Student: The target is the S1 RNA-binding domain-containing protein from Bhargavaea beijingensis.

Target sequence: MLSPAQEEEKKRLAEERKRQPKERKRSAKKLADLKPGTRVKGKVRRLQPYGAFVDVGAEKDGLVHISKMAPVRVNDPGEIVQPGDTVAVWIESVDPSASKITLTMIGPEENEKSGSRRG

Starting minibinder sequence: GPPPRAAGGRPYTEEELAQYRRLMRMARREFLRDPSPETRMAFEVNYETFMDVYEGVRAERARRAQ

Computed backbone of the complex, before any changes:
């Protein structure tokens, strides 16, 4: 028999699973239609210690990793964004087979400068 | 190719390596506990980021040892 705390955690996990599929956007773009390198506006949905999930108008939220939130070290995503903010992001990569949309807040120009990036 | 670096060509630091290792381990634990498309994506992104940072720090350690 599960303790009350274990039952609450199991219930919380079950509710998290019920959040899919996403139903709020009838006209959401398919992952295959997203173009890497494209700059878009997105709405920050929620934060995790490793980054922010951002709604960019697609079937799935994308993830901005904490290392891609500013050109300097960031200790917590809340230093840069909050849920509900509208932010400019670039689509860094898309993998439809893995349901993966990777985003960056550091533009291509910032990433392309410096001879040390030659390979 | 060249060793991975942060934006603007800034080398990754030991502090960033430690931070991203912790975040990768957290994302891995969440995925193993609750496999889903979202937890898989988080783990993959964190793993890839950690590996880049590790390689960048490793290269910097080698450069300083010269």
């Amino acid at each position: 028999m599960l303790s009350p705390a274990q039952e609450e955690e199991k219930k919380r996990l079950a509710e998290e699973r019920k959040r899919q599929p996403k139903e709020r956007k009838r006209s959401a773009k398919k992952l295959a239609d997203l173009k890497p390198g494209t700059r878009v506006k997105g709405k920050v949905r929620r934060l995790q210690p490793y980054g922010a999930f951002v709604d960019v108008g697609a079937e799935k939220d994308g993830l901005v990793h904490i290392s891609k939130m500013a050109p300097v070290r960031v200790n917590d995503p809340g230093e840069i964004v909050q849920p509900g903010d509208t932010v400019a992001v670039w689509i860094e990569s898309v993998d439809p087979s893995a349901s993966k949309i990777t985003l960056t807040m550091i533009g291509p120009e910032e990433n392309e400068k410096s001879g040390s990036r030659r390979g | 190719g060249p060793p991975p670096r942060a934006a603007g060509g800034r080398p990754y630091t030991e502090e960033e390596l430690a931070q991203y290792r912790r975040l990768m381990r957290m994302a891995r634990r969440e995925f193993l506990r609750d496999p889903s498309p979202e937890t898989r994506m988080a783990f993959e992104v964190n793993y890839e980021t950690f590996m880049d940072v590790y390689e960048g720090v490793r290269a910097e350690r080698a450069r300083r040892a010269q």

Tutor: Every structure and every change in binding discussed here is a computed prediction, with no measurement behind it.

Student: The first round makes the substitution L23T in the binder. What happens?

Tutor: It gives a large predicted loss. L23, in the binder's first helix, rests against the target's P49 and Y50, and with threonine the complex cannot be modelled reliably. A shorter, more polar side chain probably covers those rings poorly. The starting design remains the parent sequence.

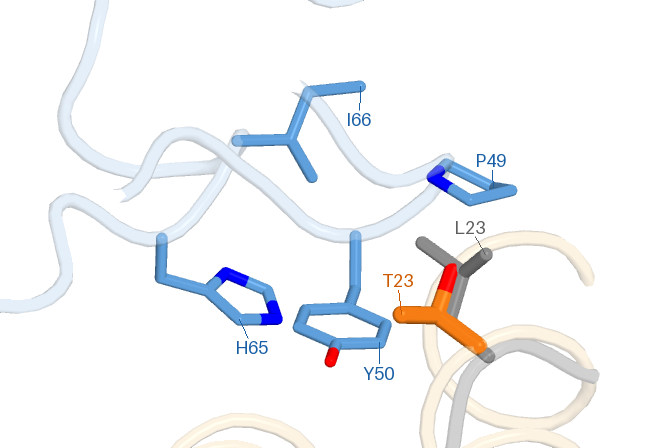
L23T overlaid on the parent's pose near target P49 and Y50, with the old side chain gray, the new one orange and target residues blue. Dashes in these pictures mark polar contacts in a single prediction; some don't hold up in repeat predictions, and the text doesn't count them.

Student: What about Q19F together with T49V?

Tutor: The predicted loss is large, so neither is kept. In the first helix, Q19 hydrogen bonds to the target's R73 and the backbone of V74, while in the second, T49 lies against the target's H65. Both substitutions remove polar groups, but with no dependable model of the variant, I cannot tell which matters.

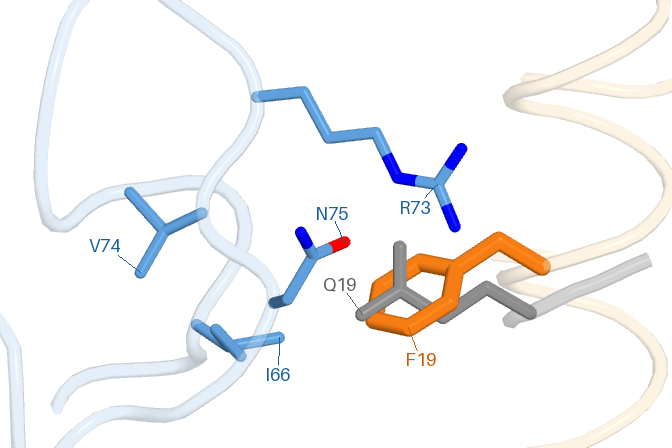
Q19F beside target I66, R73, V74 and N75.

Student: And Q19F paired with P37D?

Tutor: That is a predicted gain, and it becomes the parent sequence. F19 trades glutamine's hydrogen bonds for packing against the target's I66 and N75. In the loop between the helices, P37 only grazes the target's S99, whereas D37 sits against it and forms a salt bridge with the target's K60. The binder's E15 also pairs with R73. Neither substitution can take sole credit, but phenylalanine can evidently be accommodated, which casts some suspicion on T49V in the previous round.

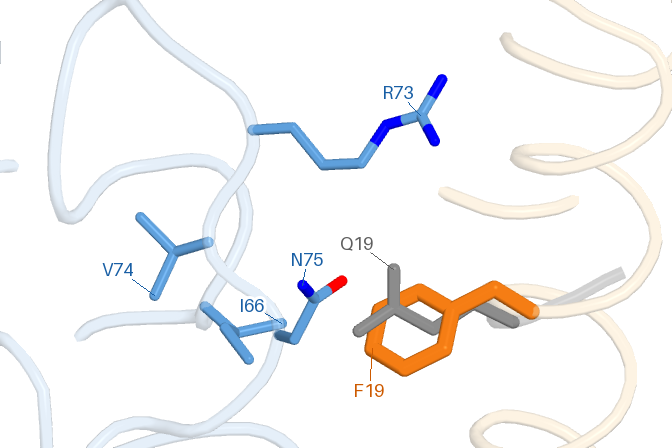
Q19F with target I66, R73, V74 and N75 around it.

Student: How does Y20I fare?

Tutor: It brings a large predicted loss and is dropped. From the first helix, Y20 lies against the target's H65 and S67, while isoleucine hardly reaches H65. Elsewhere, the binder's V45 picks up target K100 and its M41 loses target L63. The broad aromatic ring seems to supply a reach that a compact, branched side chain lacks.

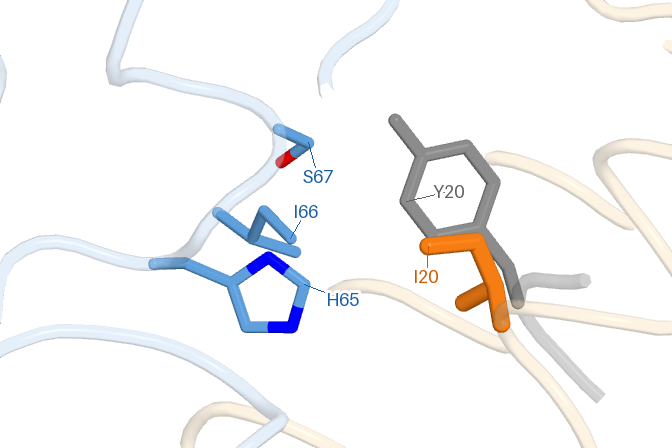
Y20I near target H65, I66 and S67.

Student: Next come V45T and T49I, both in the second helix.

Tutor: Together they produce a large predicted loss, and the parent sequence stands. V45 packs against the target's L63 and H65, and T49 also meets H65. No trustworthy arrangement emerges for the variant. Added polarity at 45 or added bulk at 49 could be responsible.

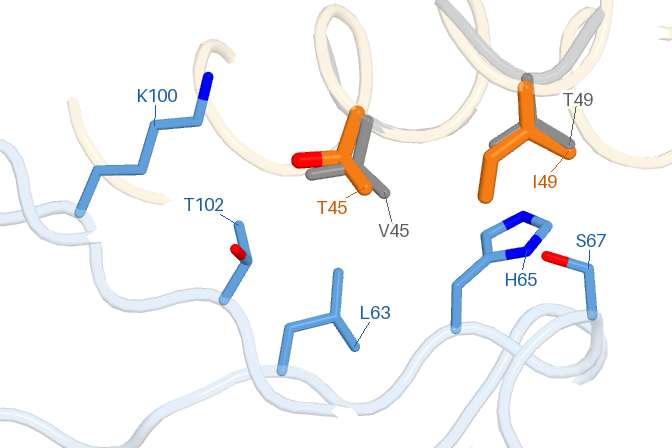
V45T and T49I overlaid on the parent's pose near target L63, H65 and K100.

Student: What does E44Y do?

Tutor: The result is a predicted loss, though a milder one. E44, in the second helix, forms a salt bridge with the target's K100. Tyrosine merely brushes K100 and neighbouring A98, apparently too little to repay the lost charge pair. Glutamate stays.

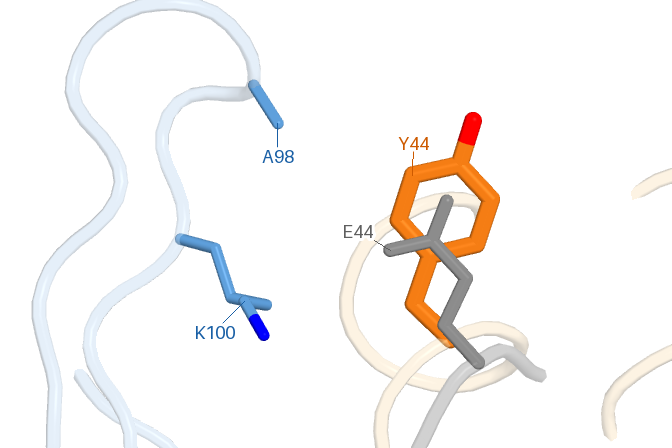
E44Y beside target A98 and K100.

Student: And V45T on its own?

Tutor: Even alone, it causes a large predicted loss and is rejected. Valine's packing on the target's L63 and H65 gives way to an uncertain pose. Threonine has nearly the same shape, with a hydroxyl replacing a methyl, so the likely cost is burying a polar group against nonpolar surface. This could suffice to explain the round that included T49I.

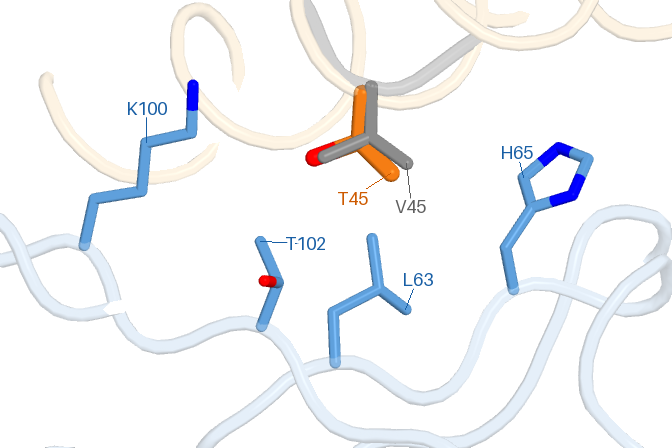
V45T overlaid on the parent's pose near target L63, H65, K100 and T102.

Student: Suppose the binder takes Y20T and L23K.

Tutor: A large predicted loss follows, with no reliable complex, so both are discarded. Threonine removes the ring that meets the target's H65 and S67, and lysine brings a charge to where leucine covers the target's P49 and Y50. Either could plausibly do harm, and their shares cannot be separated.

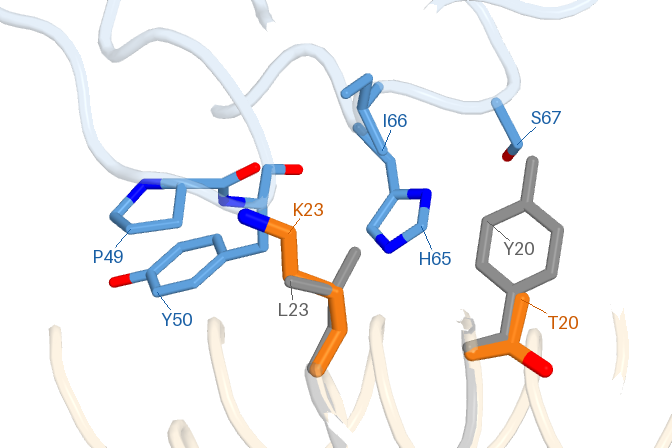
Y20T and L23K overlaid on the parent's pose near target P49, Y50, H65 and S67.

Student: How about L23Q?

Tutor: Here too the predicted loss is large, the placement is uncertain and the parent sequence holds. Glutamine is long enough to stand in for leucine but ends in a polar amide. Taken with threonine and lysine, it suggests that the target's P49 and Y50 need a hydrophobic partner.

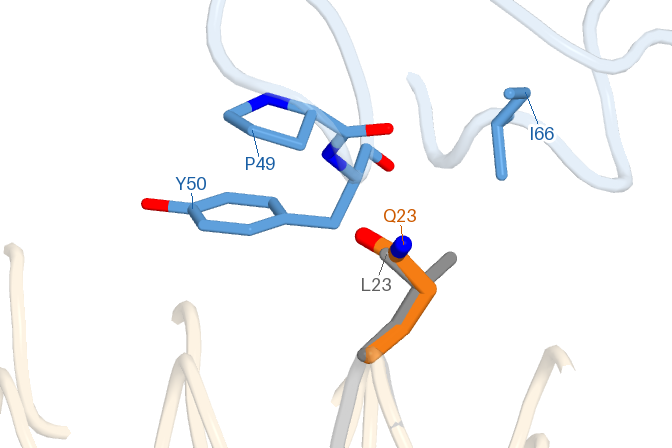
L23Q overlaid on the parent's pose near target P49, Y50 and I66.

Student: What comes of E16D with T39S?

Tutor: They yield a predicted gain, and both are carried forward. In the first helix, E16 only leans against the target's R73, while the shorter D16 forms a salt bridge with it. The binder's F19 now packs against that arginine too, and E15 gives up its own bridge. Position 39, in the second helix, has no lasting target contact as either residue. A better placed carboxylate is the natural explanation, although T39S may contribute.

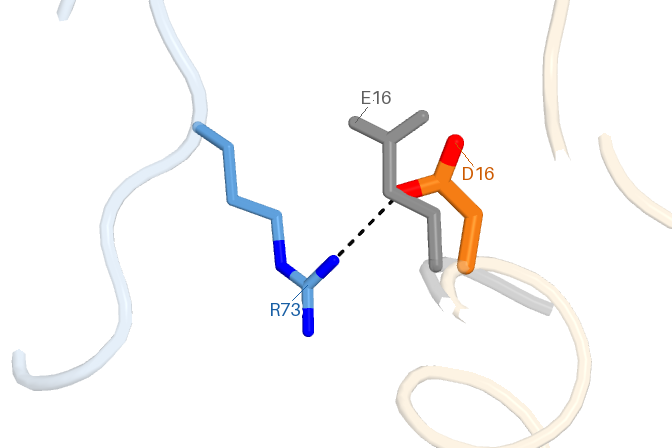
E16D beside target R73.

Student: And D37P combined with V45T?

Tutor: That means a large predicted loss, and neither is adopted. Proline removes the acid that pairs with the target's K60 and rests on S99, while threonine again puts a hydroxyl by the target's L63 and H65. The complex is poorly defined. Since V45T is so damaging alone, this says little about position 37.

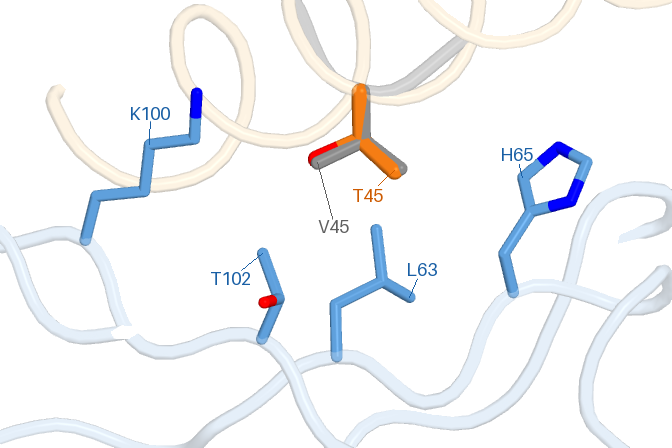
V45T overlaid on the parent's pose beside target L63, H65, K100 and T102.

Student: What happens with L32E?

Tutor: It earns a predicted gain and joins the parent sequence. Position 32, in the first helix, makes no persistent contact with the target before or after, so the contacts do not explain the result. Glutamate may suit an exposed site or the target's many basic residues, but that is conjecture.

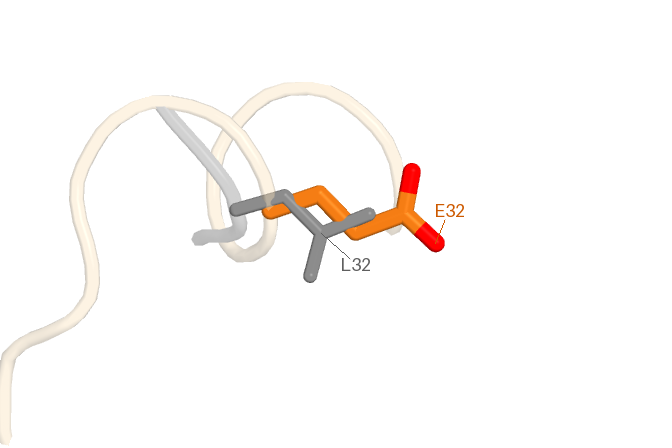
L32E, with no target residue close enough to be drawn.

Student: How does E15G compare?

Tutor: Predicted binding is essentially unchanged, and the parent sequence keeps E15. By now this first-helix residue only skims the target's R73, as does glycine. With D16 supplying the salt bridge, the side chain at 15 appears dispensable.

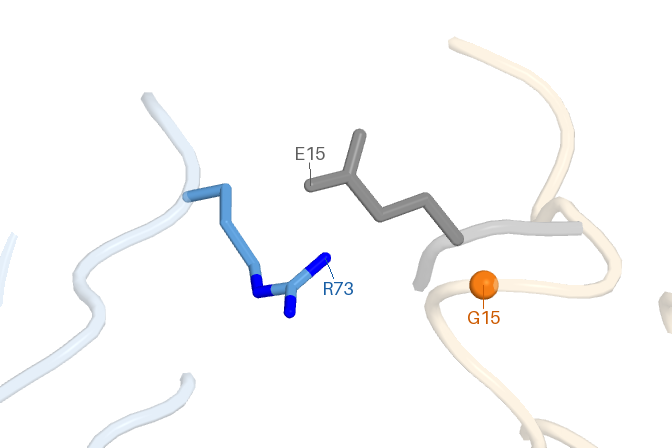
E15G near target R73.

Student: What about F19M with T49I?

Tutor: There is no appreciable predicted gain or loss, so the parent sequence stays. Methionine keeps phenylalanine's contact with the target's R73 but loses I66 and N75. Isoleucine lies against the target's H65, just as threonine does. Both positions may have some latitude, or the effects may cancel. Either way, a hydroxyl at 49 seems unnecessary, which leaves the earlier loss involving T49V unexplained.

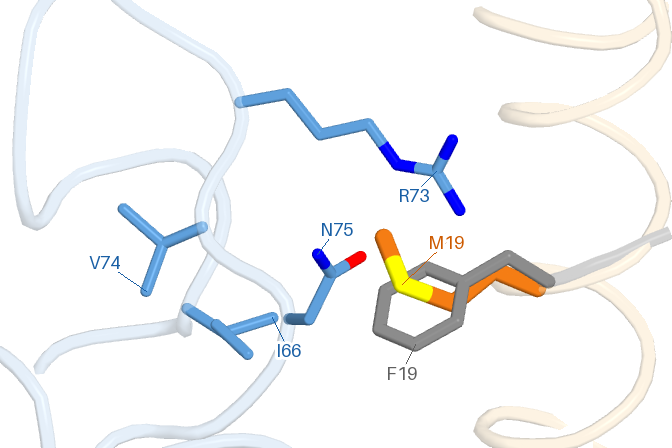
F19M beside target I66, R73, V74 and N75.

Student: And G9R with D37P?

Tutor: The pair shows a large predicted loss and is set aside. In the binder's opening loop, G9 faintly touches the target's S114, while arginine finds no regular partner, and the binder's A7 loses the target's P71. In this parent, D37 packs against the target's S99 without the K60 bridge, and proline loosens that contact. Lost loop flexibility or a more positive charge facing a basic target could matter, but neither substitution is isolated.

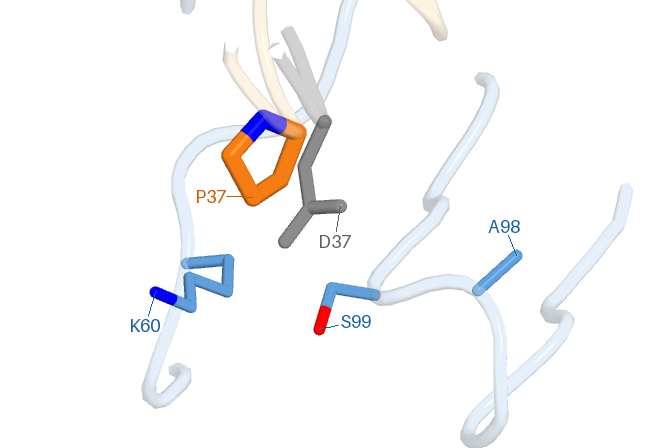
D37P near target K60, A98 and S99.

Student: What do E15D and N46D do?

Tutor: They lead to a large predicted loss, with no credible pose, and are not kept. E15 is marginal to the target's R73, but N46, in the second helix, packs against the target's Y50 and hydrogen bonds to its H65. Aspartate would remove a hydrogen bond donor and put a charge into that snug site. As position 15 tolerates glycine, N46D is the likelier cause, though it is not tested alone.

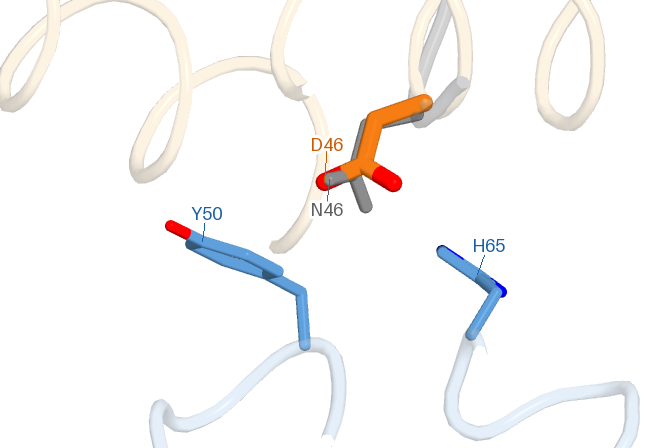
N46D overlaid on the parent's pose near target Y50 and H65.

Student: Which design comes out best overall?

Tutor: The one carrying E16D, Q19F, L32E, P37D and T39S. It shows a large predicted gain over the start, and its interface is modelled with confidence.

Final sequence: GPPPRAAGGRPYTEEDLAFYRRLMRMARREFERDPSDESRMAFEVNYETFMDVYEGVRAERARRAQ

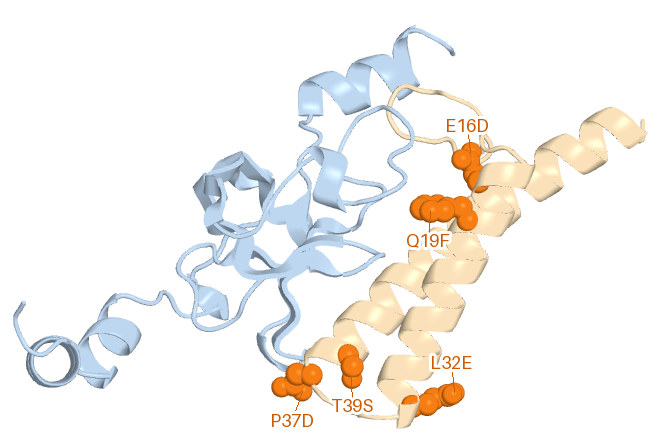
The whole final complex, with the target pale blue, the binder pale orange and side chains that differ from the start as orange spheres.

Student: So what does this target want from a binder?

Tutor: The predictions favor a largely nonpolar centre: leucine at binder position 23 against the target's P49 and Y50, valine at 45 against its L63 and H65, and tyrosine at 20 across its H65 and S67. A neutral amide at 46 probably suits Y50 and H65. The binder's M26, A27, M41 and A42 add packing, though none is varied here.

Around that centre, they favor acids facing the target's basic residues: binder D16 with R73, E44 with K100 and the unvaried E38 with R46. Phenylalanine or methionine can serve at 19, while position 15 and perhaps 49 leave some freedom. E32 is favored for unclear reasons, and D37 and S39 only as parts of pairs. The predictions argue against polar side chains at 23 or 45, a smaller residue at 20, trading away the acid at 44 and, less certainly, a charge at 46 or proline at 37.